# Designing a nanobody against a plasmid stabilization protein, one substitution at a time

A lone tryptophan gives this binding site its character. It sits on a strand at the edge of the surface, and it is the site's only aromatic residue. Beside it, helices offer a greasy strip of leucines, valines and alanines, bordered by arginines and acids. A good binder has to serve both the grease and the charge.

The target is a plasmid stabilization protein from Streptomyces, and the sequence shown may be one domain of it. The binder is a nanobody, a single antibody domain that makes contact through three loops (CDR1, CDR2 and CDR3) and part of its framework. Both chains are numbered sequentially as shown.

Target sequence: MHGPTSPARPRSRIVWETAALEAAARFLRDDLAGVRLLVESADLLPCGPRPAGTAAYGSPDVRRMHAGRYRLLYRVTAEGDTGGTAITVLHVGRIA

Starting nanobody: EVQLVESGGGLVQPGGSLRLSCAASGGTSSSYLTGWFRQAPGKEREFVAAIRSQSGSTAYADSVKGRFTISADNSKNTAYLQMNSLKPEDTAVYYCAKIFTISLSDWGQGTLVTVSS

Here is the predicted structure of the unmutated complex.
Amino acid sequence: MHGPTSPARPRSRIVWETAALEAAARFLRDDLAGVRLLVESADLLPCGPRPAGTAAYGSPDVRRMHAGRYRLLYRVTAEGDTGGTAITVLHVGRIA
Amino acid sequence: EVQLVESGGGLVQPGGSLRLSCAASGGTSSSYLTGWFRQAPGKEREFVAAIRSQSGSTAYADSVKGRFTISADNSKNTAYLQMNSLKPEDTAVYYCAKIFTISLSDWGQGTLVTVSS
């Protein structure tokens, strides 16, 4: 969030851990529309990591987001070289 | 409306390689989640590999790790599955599914991969 003091590089990014990506892909078998909503919601997180309706979950840097029938757990990490936010998607589950 | 076309299947000897493609046509879109699945006769469709094309994040079923590689060419809206060290157990119809920012797509028609001794 501080002003840039380094070369102009991408500032915010999102990465999916393997288990989370596997889960999202498996849900495609029977819920393409729901998985689309989930992925679109997650893609907004680099620009707004703590949207309304999300909550802290366990540790200070881990948050929970609901998108339709899915729950997504993600970590927010501030980039140490200023200006960037990294989002790591840790887990995706279907809410029964 | 976006249409998905799988291609690259065929008959190959054990130990051989094939490269499958999943191309999208029609509509304007950038794919951001592509999954490959396969279905052998009498079995349920199972997950093989996935890629989030914007970040390059990938995932693989344990049975294919180290042998298969998924990749994407965003400029062509195409995902690839490079299959090396093929085994008879890999014989199946392979399907892809993609999620697009602007439009939805269904499953493609499938491409048959036969690995025979």

The tryptophan is the target's Trp16. In the starting model, the binder's Arg52 and Ser57 both lie against it. Binder residues Leu33, Ala50 and Ala59 cover the helical leucines Leu21 and Leu28, while the CDR3 loop runs along the target's Arg36.

Every structure and every verdict here comes from a structure prediction model's view of the interface; nothing was tested in the lab. Each trial changes the current lead, and a variant replaces that lead only if it is predicted to do better.

## Trial 1: R52L + I99V

Binding to the target is what is examined for the R52L + I99V variant, and the predicted result is a gain over the current lead. Position 52 is in CDR2, where arginine lies along Trp16 and forms a salt bridge with the target's Asp43. Leucine gives up that bridge, stays on Trp16 and adds Leu21 and Val39. In CDR3, Val99 keeps Ile99's contacts with Leu28 and Arg36 but leaves Val35. Leucine's greasy side chain probably suits its new neighbors, though the two substitutions cannot be credited separately. Both carry forward.

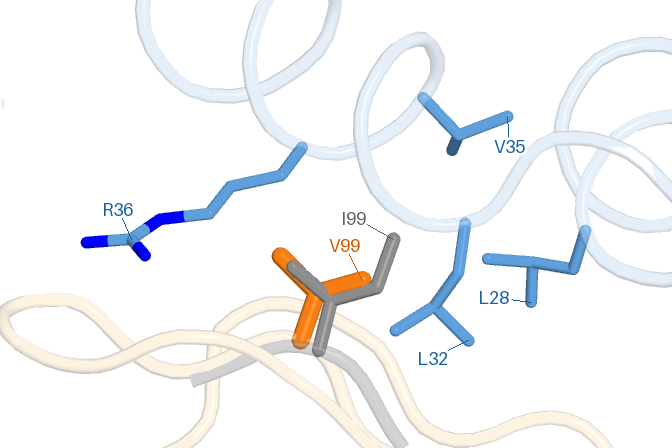
Close-up of I99V with the target's Leu28, Leu32, Val35 and Arg36; the old side chain is gray, the new one orange and the target's residues blue. Here and below, any dashes link polar atoms that lie close in one sampled model; a bond that most other predictions lack is treated as absent in the text.

## Trial 2: Q54R + L104T

Probably, Q54R + L104T leaves the binder binding the target more tightly, by a plain margin in the prediction. Gln54, in CDR2, has no lasting contact with the target; Arg54 forms a salt bridge with Asp43, the acid left unpaired by the previous change. In CDR3, Leu104 only grazes Arg36, whereas Thr104 settles against the target's Leu32. The match of opposite charges at Asp43 is a plausible reason, but the pair was tested together. This variant becomes the current lead.

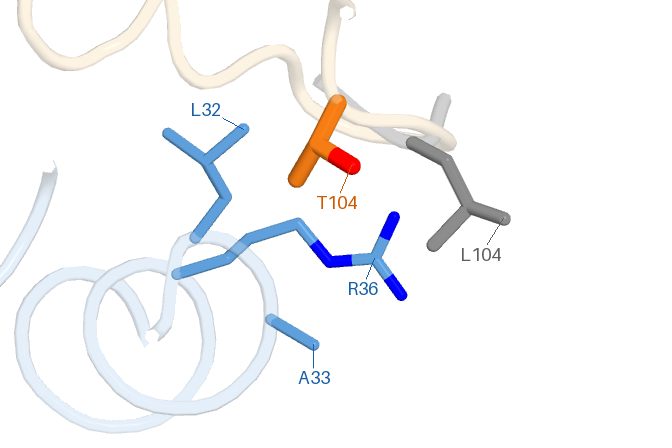
Close-up of L104T with the target's Leu32, Ala33 and Arg36.

## Trial 3: L33E + I102V

With L33E + I102V, the binder is predicted to hold the target far less firmly. Leu33, in CDR1, rests on the target's Leu28, and Ile102, in CDR3, lightly meets Arg36. For the variant, the model finds no reliable placement, so there are no new contacts to read. A charged glutamate facing a leucine is a likely cause, since isoleucine to valine is a mild change, but the pairing leaves this unproven. The lead stays as it was.

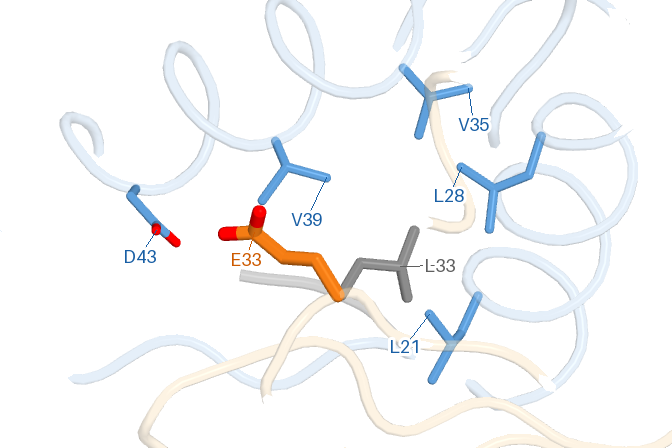
Close-up of L33E, laid onto the earlier design's pose, with the target's Leu21, Leu28, Val35, Val39 and Asp43.

## Trial 4: A59Y

Of the two, the current lead and the A59Y variant, the better predicted binder is the current lead, by a wide margin. Ala59, at the end of CDR2, nestles against the target's Thr18, Leu21 and Glu22. With tyrosine there, the model loses its grip on how the two proteins dock. The likely problem is size: a small residue in close contact is replaced by a large ring. The substitution is dropped.

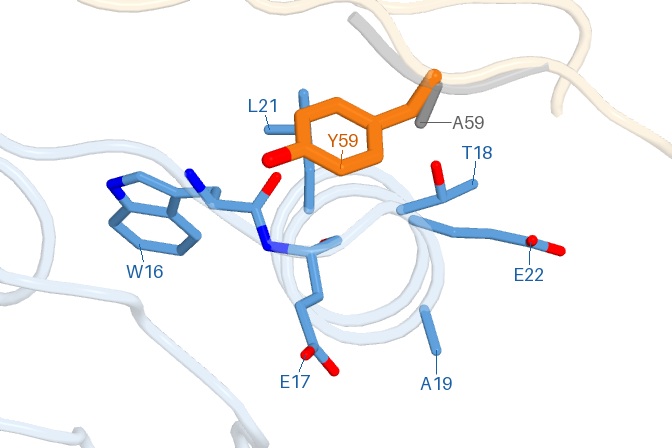
Close-up of A59Y, laid onto the earlier design's pose, with the target's Trp16, Glu17, Thr18, Ala19, Leu21 and Glu22.

## Trial 5: L33F + T101L

Binding to the target is what is examined for the L33F + T101L variant, and the predicted result is a loss relative to the current lead. Phe33 reaches more of the target than Leu33 did, touching Leu21, Ala24, Ala25, Leu28 and Val35. In CDR3, Thr101 has only light contact with Arg36 and Glu40, while Leu101 lies against Glu40 and Asp43. Elsewhere, the binder's Phe37 gains Ala25, Tyr32 leaves Glu40 and Ala59 leaves Thr18. Setting a greasy leucine against two acids may be part of the cost, but the trial cannot separate the two changes. Neither is kept.

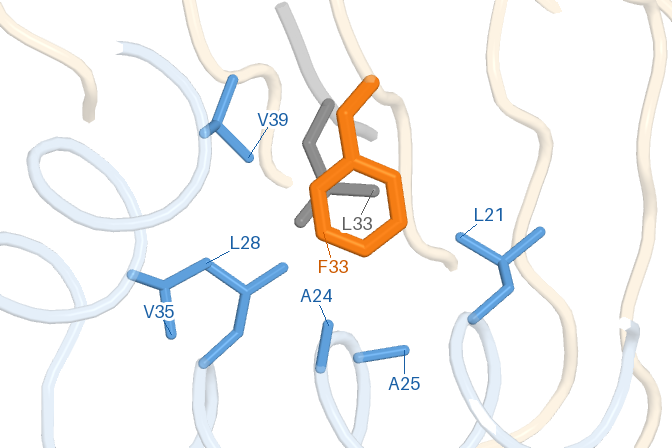
Close-up of L33F with the target's Leu21, Ala24, Ala25, Leu28, Val35 and Val39.

## Trial 6: Y32L

Probably, Y32L leaves the binder binding the target much more tightly, as the model sees it. Tyr32, in CDR1, spreads over the target's Val39, Glu40 and Asp43. Leu32 keeps only Val39, while the binder's Val99 gains contact with the target's own Leu32. The count of neighbors falls at position 32, yet the prediction improves, perhaps because a compact aliphatic side chain suits valine better than it suits the acids. With one substitution made, the credit is clear, and Y32L joins the lead.

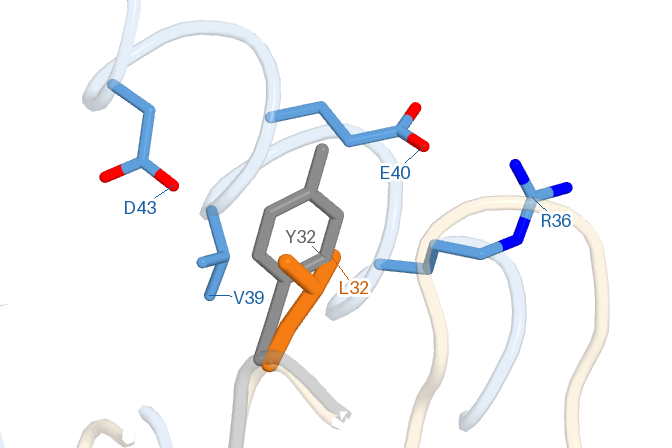
Close-up of Y32L with the target's Arg36, Val39, Glu40 and Asp43.

## Trial 7: L32F + S55Q

With L32F + S55Q, the binder is predicted to hold the target far less firmly. Phe32 keeps Val39 and touches Glu40 again. In CDR2, Gln55 stays against Ile14, as Ser55 did, and adds a hydrogen bond to Asp43. Around them, the binder's Leu52 leaves Val39, Ser57 no longer rests on Trp16, and Ala59 leaves Thr18. A bulky aromatic at position 32 may again be the poorer fit, as tyrosine was, though Gln55 could share the blame. The lead is unchanged.

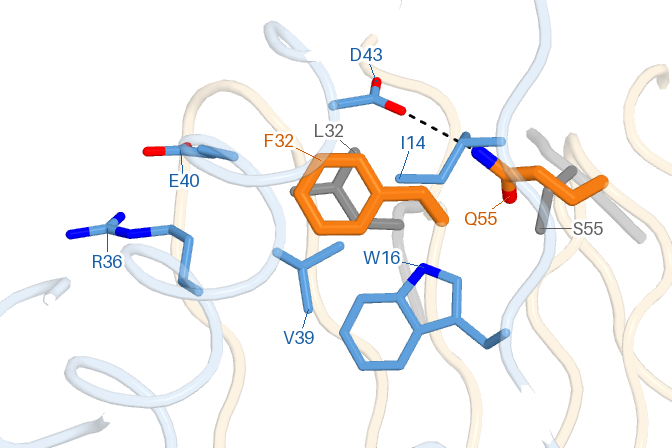
Close-up of L32F and S55Q with the target's Ile14, Trp16, Arg36, Val39, Glu40 and Asp43.

## Trial 8: L52V + F100P

Of the two, the current lead and the L52V + F100P variant, the better predicted binder is the current lead, and the gap is large. Val52 stays on Trp16 and Leu21 but, being shorter, loses Val39. In CDR3, Phe100 lightly touches Arg36 and Glu40, and Pro100 keeps only the first. Contacts also vanish from Phe47 to Arg26, from Val99 to the target's Leu32 and from Thr104 to Arg36. Proline's rigidity may disturb the loop, but this pair alone cannot show it. Both substitutions are set aside.

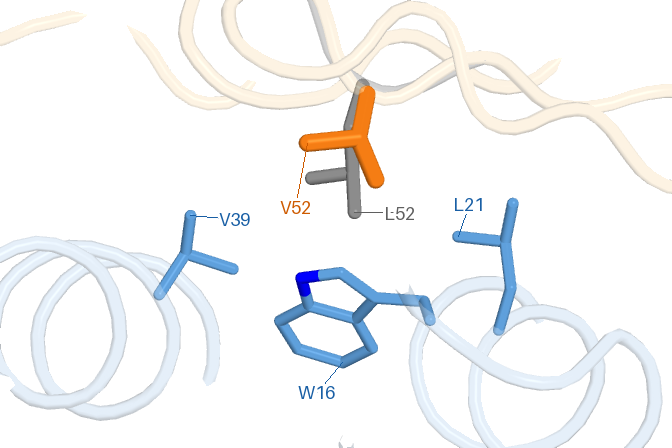
Close-up of L52V with the target's Trp16, Leu21 and Val39.

## Trial 9: S57W + A59Y

Binding to the target is what is examined for the S57W + A59Y variant, and the predicted result is a large loss relative to the current lead. Ser57, in CDR2, rests on Trp16, and its side chain hydrogen-bonds to that residue's backbone. No trustworthy pose emerges for the variant. A59Y was already harmful on its own in an earlier lead, so it may be enough to explain the result, which says little about S57W. The lead stands.

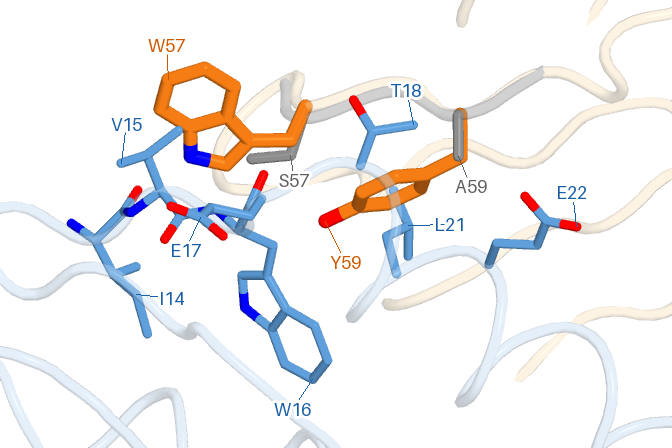
Close-up of S57W and A59Y, laid onto the earlier design's pose, with the target's Ile14, Val15, Trp16, Glu17, Thr18, Leu21 and Glu22.

## Trial 10: G35K + S57L

Probably, G35K + S57L leaves the binder binding the target far less tightly, according to the model. Gly35, in CDR1, just brushes Leu28, and Ser57 plays its double role at Trp16. Again the predicted docking falls apart. Leucine's side chain cannot form serine's hydrogen bond, and lysine brings bulk and charge near a leucine; either could be responsible. Neither substitution is carried forward.

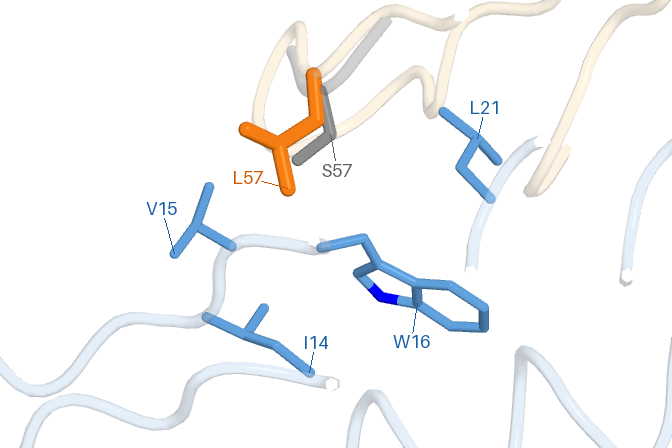
Close-up of S57L, laid onto the earlier design's pose, with the target's Ile14, Val15, Trp16 and Leu21.

## Trial 11: I102L + S103R

With I102L + S103R, the binder is predicted to hold the target about as firmly as before. Both positions are in CDR3, and both original residues have only slight contact with Arg36. Leu102 gains a hydrogen bond from its backbone to Glu40, while Arg103 stays as loosely placed as the serine. Bringing one arginine near another offers no obvious charge benefit, which may be why nothing is gained overall. The lead remains.

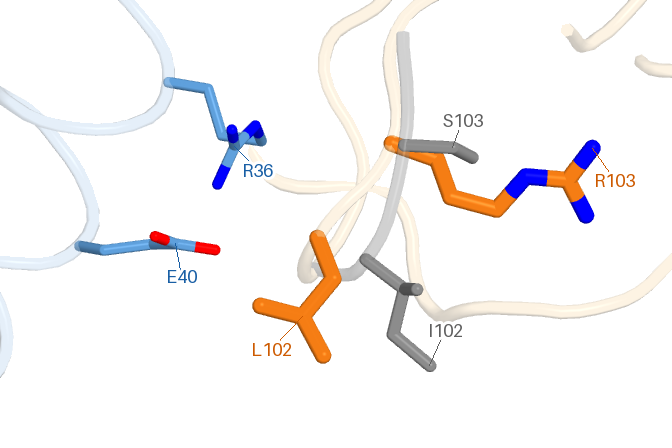
Close-up of I102L and S103R with the target's Arg36 and Glu40.

## Trial 12: L52W

Of the two, the current lead and the L52W variant, the better predicted binder is neither. Trp52 keeps Trp16 and Val39, gives up Leu21 and adds Ile14 and Asp43. Nearby, the binder's Leu32 and Arg54 now lie against Asp43, and Phe37 trades Leu28 for Ala25. Val99 and Thr104 both leave the target's Leu32. The larger ring system finds new neighbors while others are lost, and the two seem to offset each other. Leu52 stays.

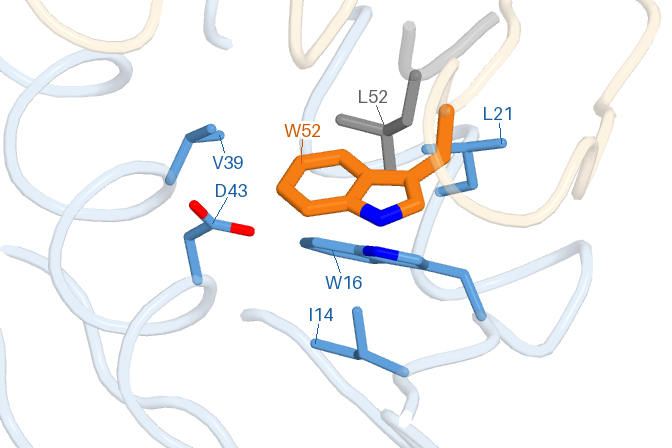
Close-up of L52W with the target's Ile14, Trp16, Leu21, Val39 and Asp43.

## Trial 13: R54P

Binding to the target is what is examined for the R54P variant, and the predicted result is a large loss relative to the current lead. Arg54 forms the salt bridge with Asp43; Pro54 has no lasting contact with the target, and Val99 also leaves the target's Leu32. Proline brings no positive charge to Asp43 and stiffens the loop, and either could lie behind the drop. Arg54 is retained.

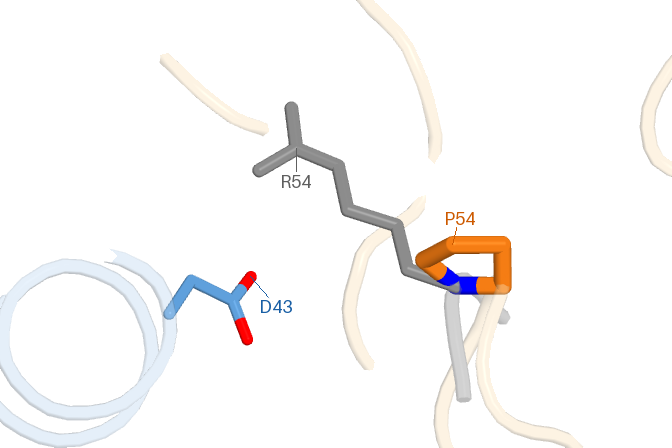
Close-up of R54P with the target's Asp43.

## Trial 14: S103E + S105G

Probably, S103E + S105G leaves the binder binding the target more tightly, a plain gain in the prediction. Both substitutions are in CDR3, and neither changes its own contacts much: Glu103 still skims Arg36, and Gly105 still skims the target's Leu32. The shifts come next door, where Thr104 exchanges Arg36 for Ala33, and the framework's Trp107 adds Leu28 and Leu32. An acid near Arg36 is a sensible charge match, but glycine's share is unknown. The pair enters the lead.

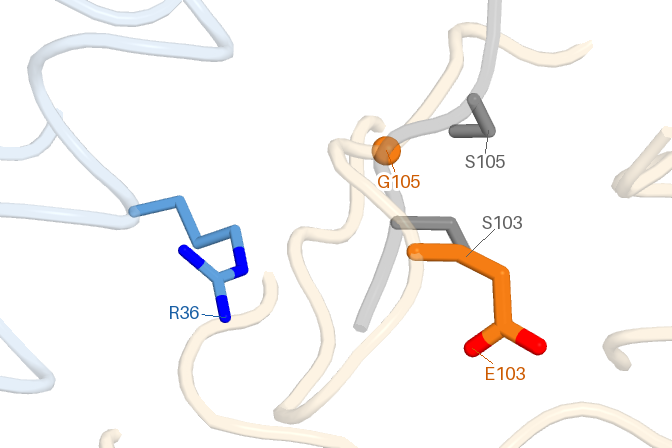
Close-up of S103E and S105G with the target's Arg36.

## Trial 15: L52V + T101S

With L52V + T101S, the binder is predicted to hold the target just as firmly. Val52 again loses Val39 while keeping Trp16 and Leu21. Ser101 preserves the backbone hydrogen bond that Thr101 makes to Arg36. The binder's Leu32 gains Glu40, Leu33 gains Val39, and Arg54 swaps its salt bridge for a hydrogen bond to the backbone of Asp43. Both replacements are close in character to the originals, which may explain the even result. The lead does not change.

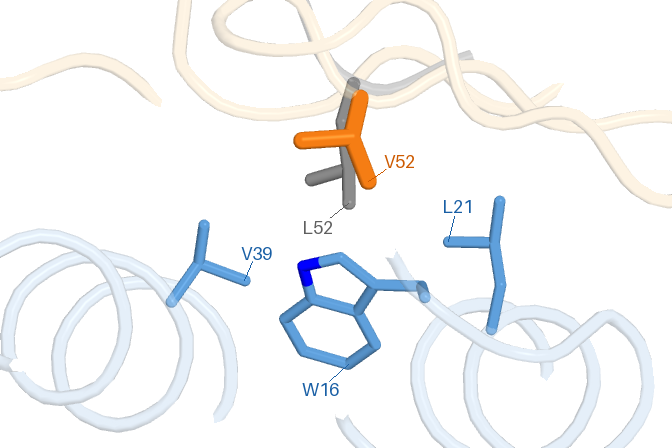
Close-up of L52V with the target's Trp16, Leu21 and Val39.

## Trial 16: L33I + G105D

Of the two, the current lead and the L33I + G105D variant, the better predicted binder is the current lead, by a plain margin. Ile33 keeps Leu28 and adds Val35. Asp105 lies against the target's Leu32 and forms a salt bridge with Arg36, and the binder's Leu32 picks up Glu40. In exchange, Phe37 leaves Arg29, Arg54 loses its salt bridge, and Thr101 loses its backbone hydrogen bond to Arg36. These contacts do not settle which substitution does the harm. Both are rejected.

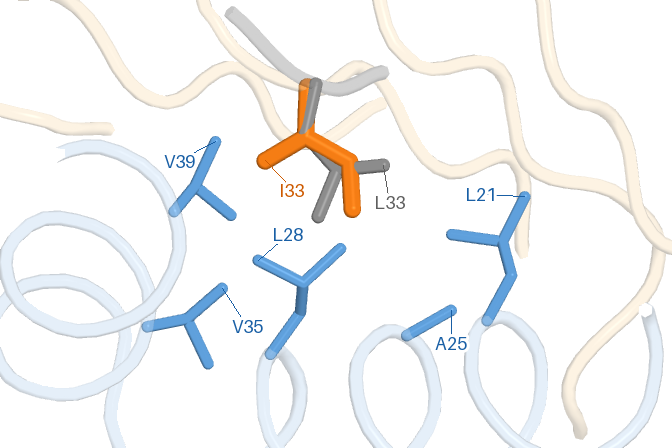
Close-up of L33I with the target's Leu21, Ala25, Leu28, Val35 and Val39.

## Trial 17: L52V + I102N

Binding to the target is what is examined for the L52V + I102N variant, and the predicted result is parity with the current lead. Val52 behaves as before, without Val39. Asn102 gains a backbone hydrogen bond to Glu40, while Thr101 loses its own to Arg36. Arg54 moves from its salt bridge to lie against Ile14, and the binder's Leu32 and Leu33 reach Glu40 and Val39 respectively. Gains and losses appear to balance. The lead is kept.

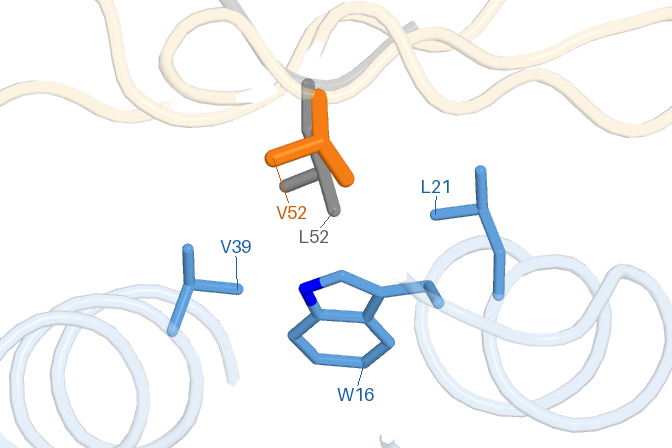
Close-up of L52V with the target's Trp16, Leu21 and Val39.

## Trial 18: R54K + D106E

Probably, R54K + D106E leaves the binder binding the target just as tightly. Lys54 still lies against Asp43, though without the salt bridge. In CDR3, Glu106 has the same faint contact with the target's Leu32 as Asp106. The binder's Leu32 gains Glu40 and its Leu33 gains Val39. Each substitution preserves charge, which fits the absence of a clear change. Neither is adopted.

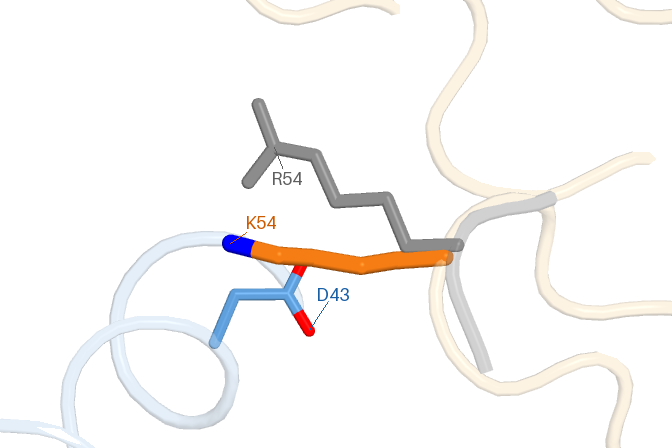
Close-up of R54K with the target's Asp43.

## The overall best design

The best design is the lead set by S103E + S105G, which also carries R52L, I99V, Q54R, L104T and Y32L. It is predicted to bind far better than the starting nanobody, with a confidently modelled interface.

Final nanobody: EVQLVESGGGLVQPGGSLRLSCAASGGTSSSLLTGWFRQAPGKEREFVAAILSRSGSTAYADSVKGRFTISADNSKNTAYLQMNSLKPEDTAVYYCAKVFTIETGDWGQGTLVTVSS

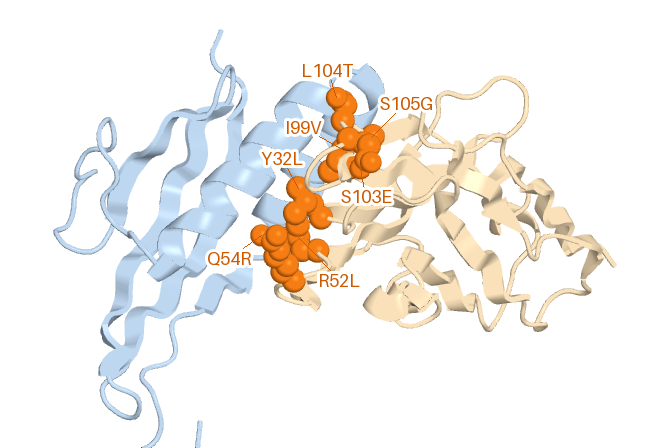
The whole final complex, with the target pale blue, the binder pale orange and the side chains that differ from the start shown as orange spheres.

## What this target wants from a binder

The predictions favor a greasy center with well-placed charge around it. At position 32, leucine against Val39 is the clearest lesson: it far outperforms tyrosine, and phenylalanine fared badly in a pair. Position 33 also looks best as leucine on Leu28, since glutamate, phenylalanine and isoleucine all came with losses, though always beside another change.

Position 52 calls for a side chain that can cover Trp16, but it is forgiving. Tryptophan matches leucine, and valine does so in two of its three pairs. The third included F100P, which puts suspicion on proline at position 100.

Near Asp43, position 54 favors a positive charge. Arginine and lysine come out about even, and proline is strongly disfavored. The salt bridge itself may not be essential, because some variants lose it and still hold level.

At the edge by Trp16 and Leu21, position 59 should stay small: alanine fits, and tyrosine is predicted to ruin the docking. Serine at 57 is worth keeping for its hydrogen bond to the backbone of Trp16, although its replacements were only tried alongside other risky changes.

Along Arg36, CDR3 tolerates mild changes at 101 and 102. Glutamate at 103 is a reasonable choice, with its credit shared with glycine at 105, where aspartate came with a loss. Above all, extra contacts are a poor guide by themselves: the model prefers side chains that match their neighbors in size and character over those that simply touch more.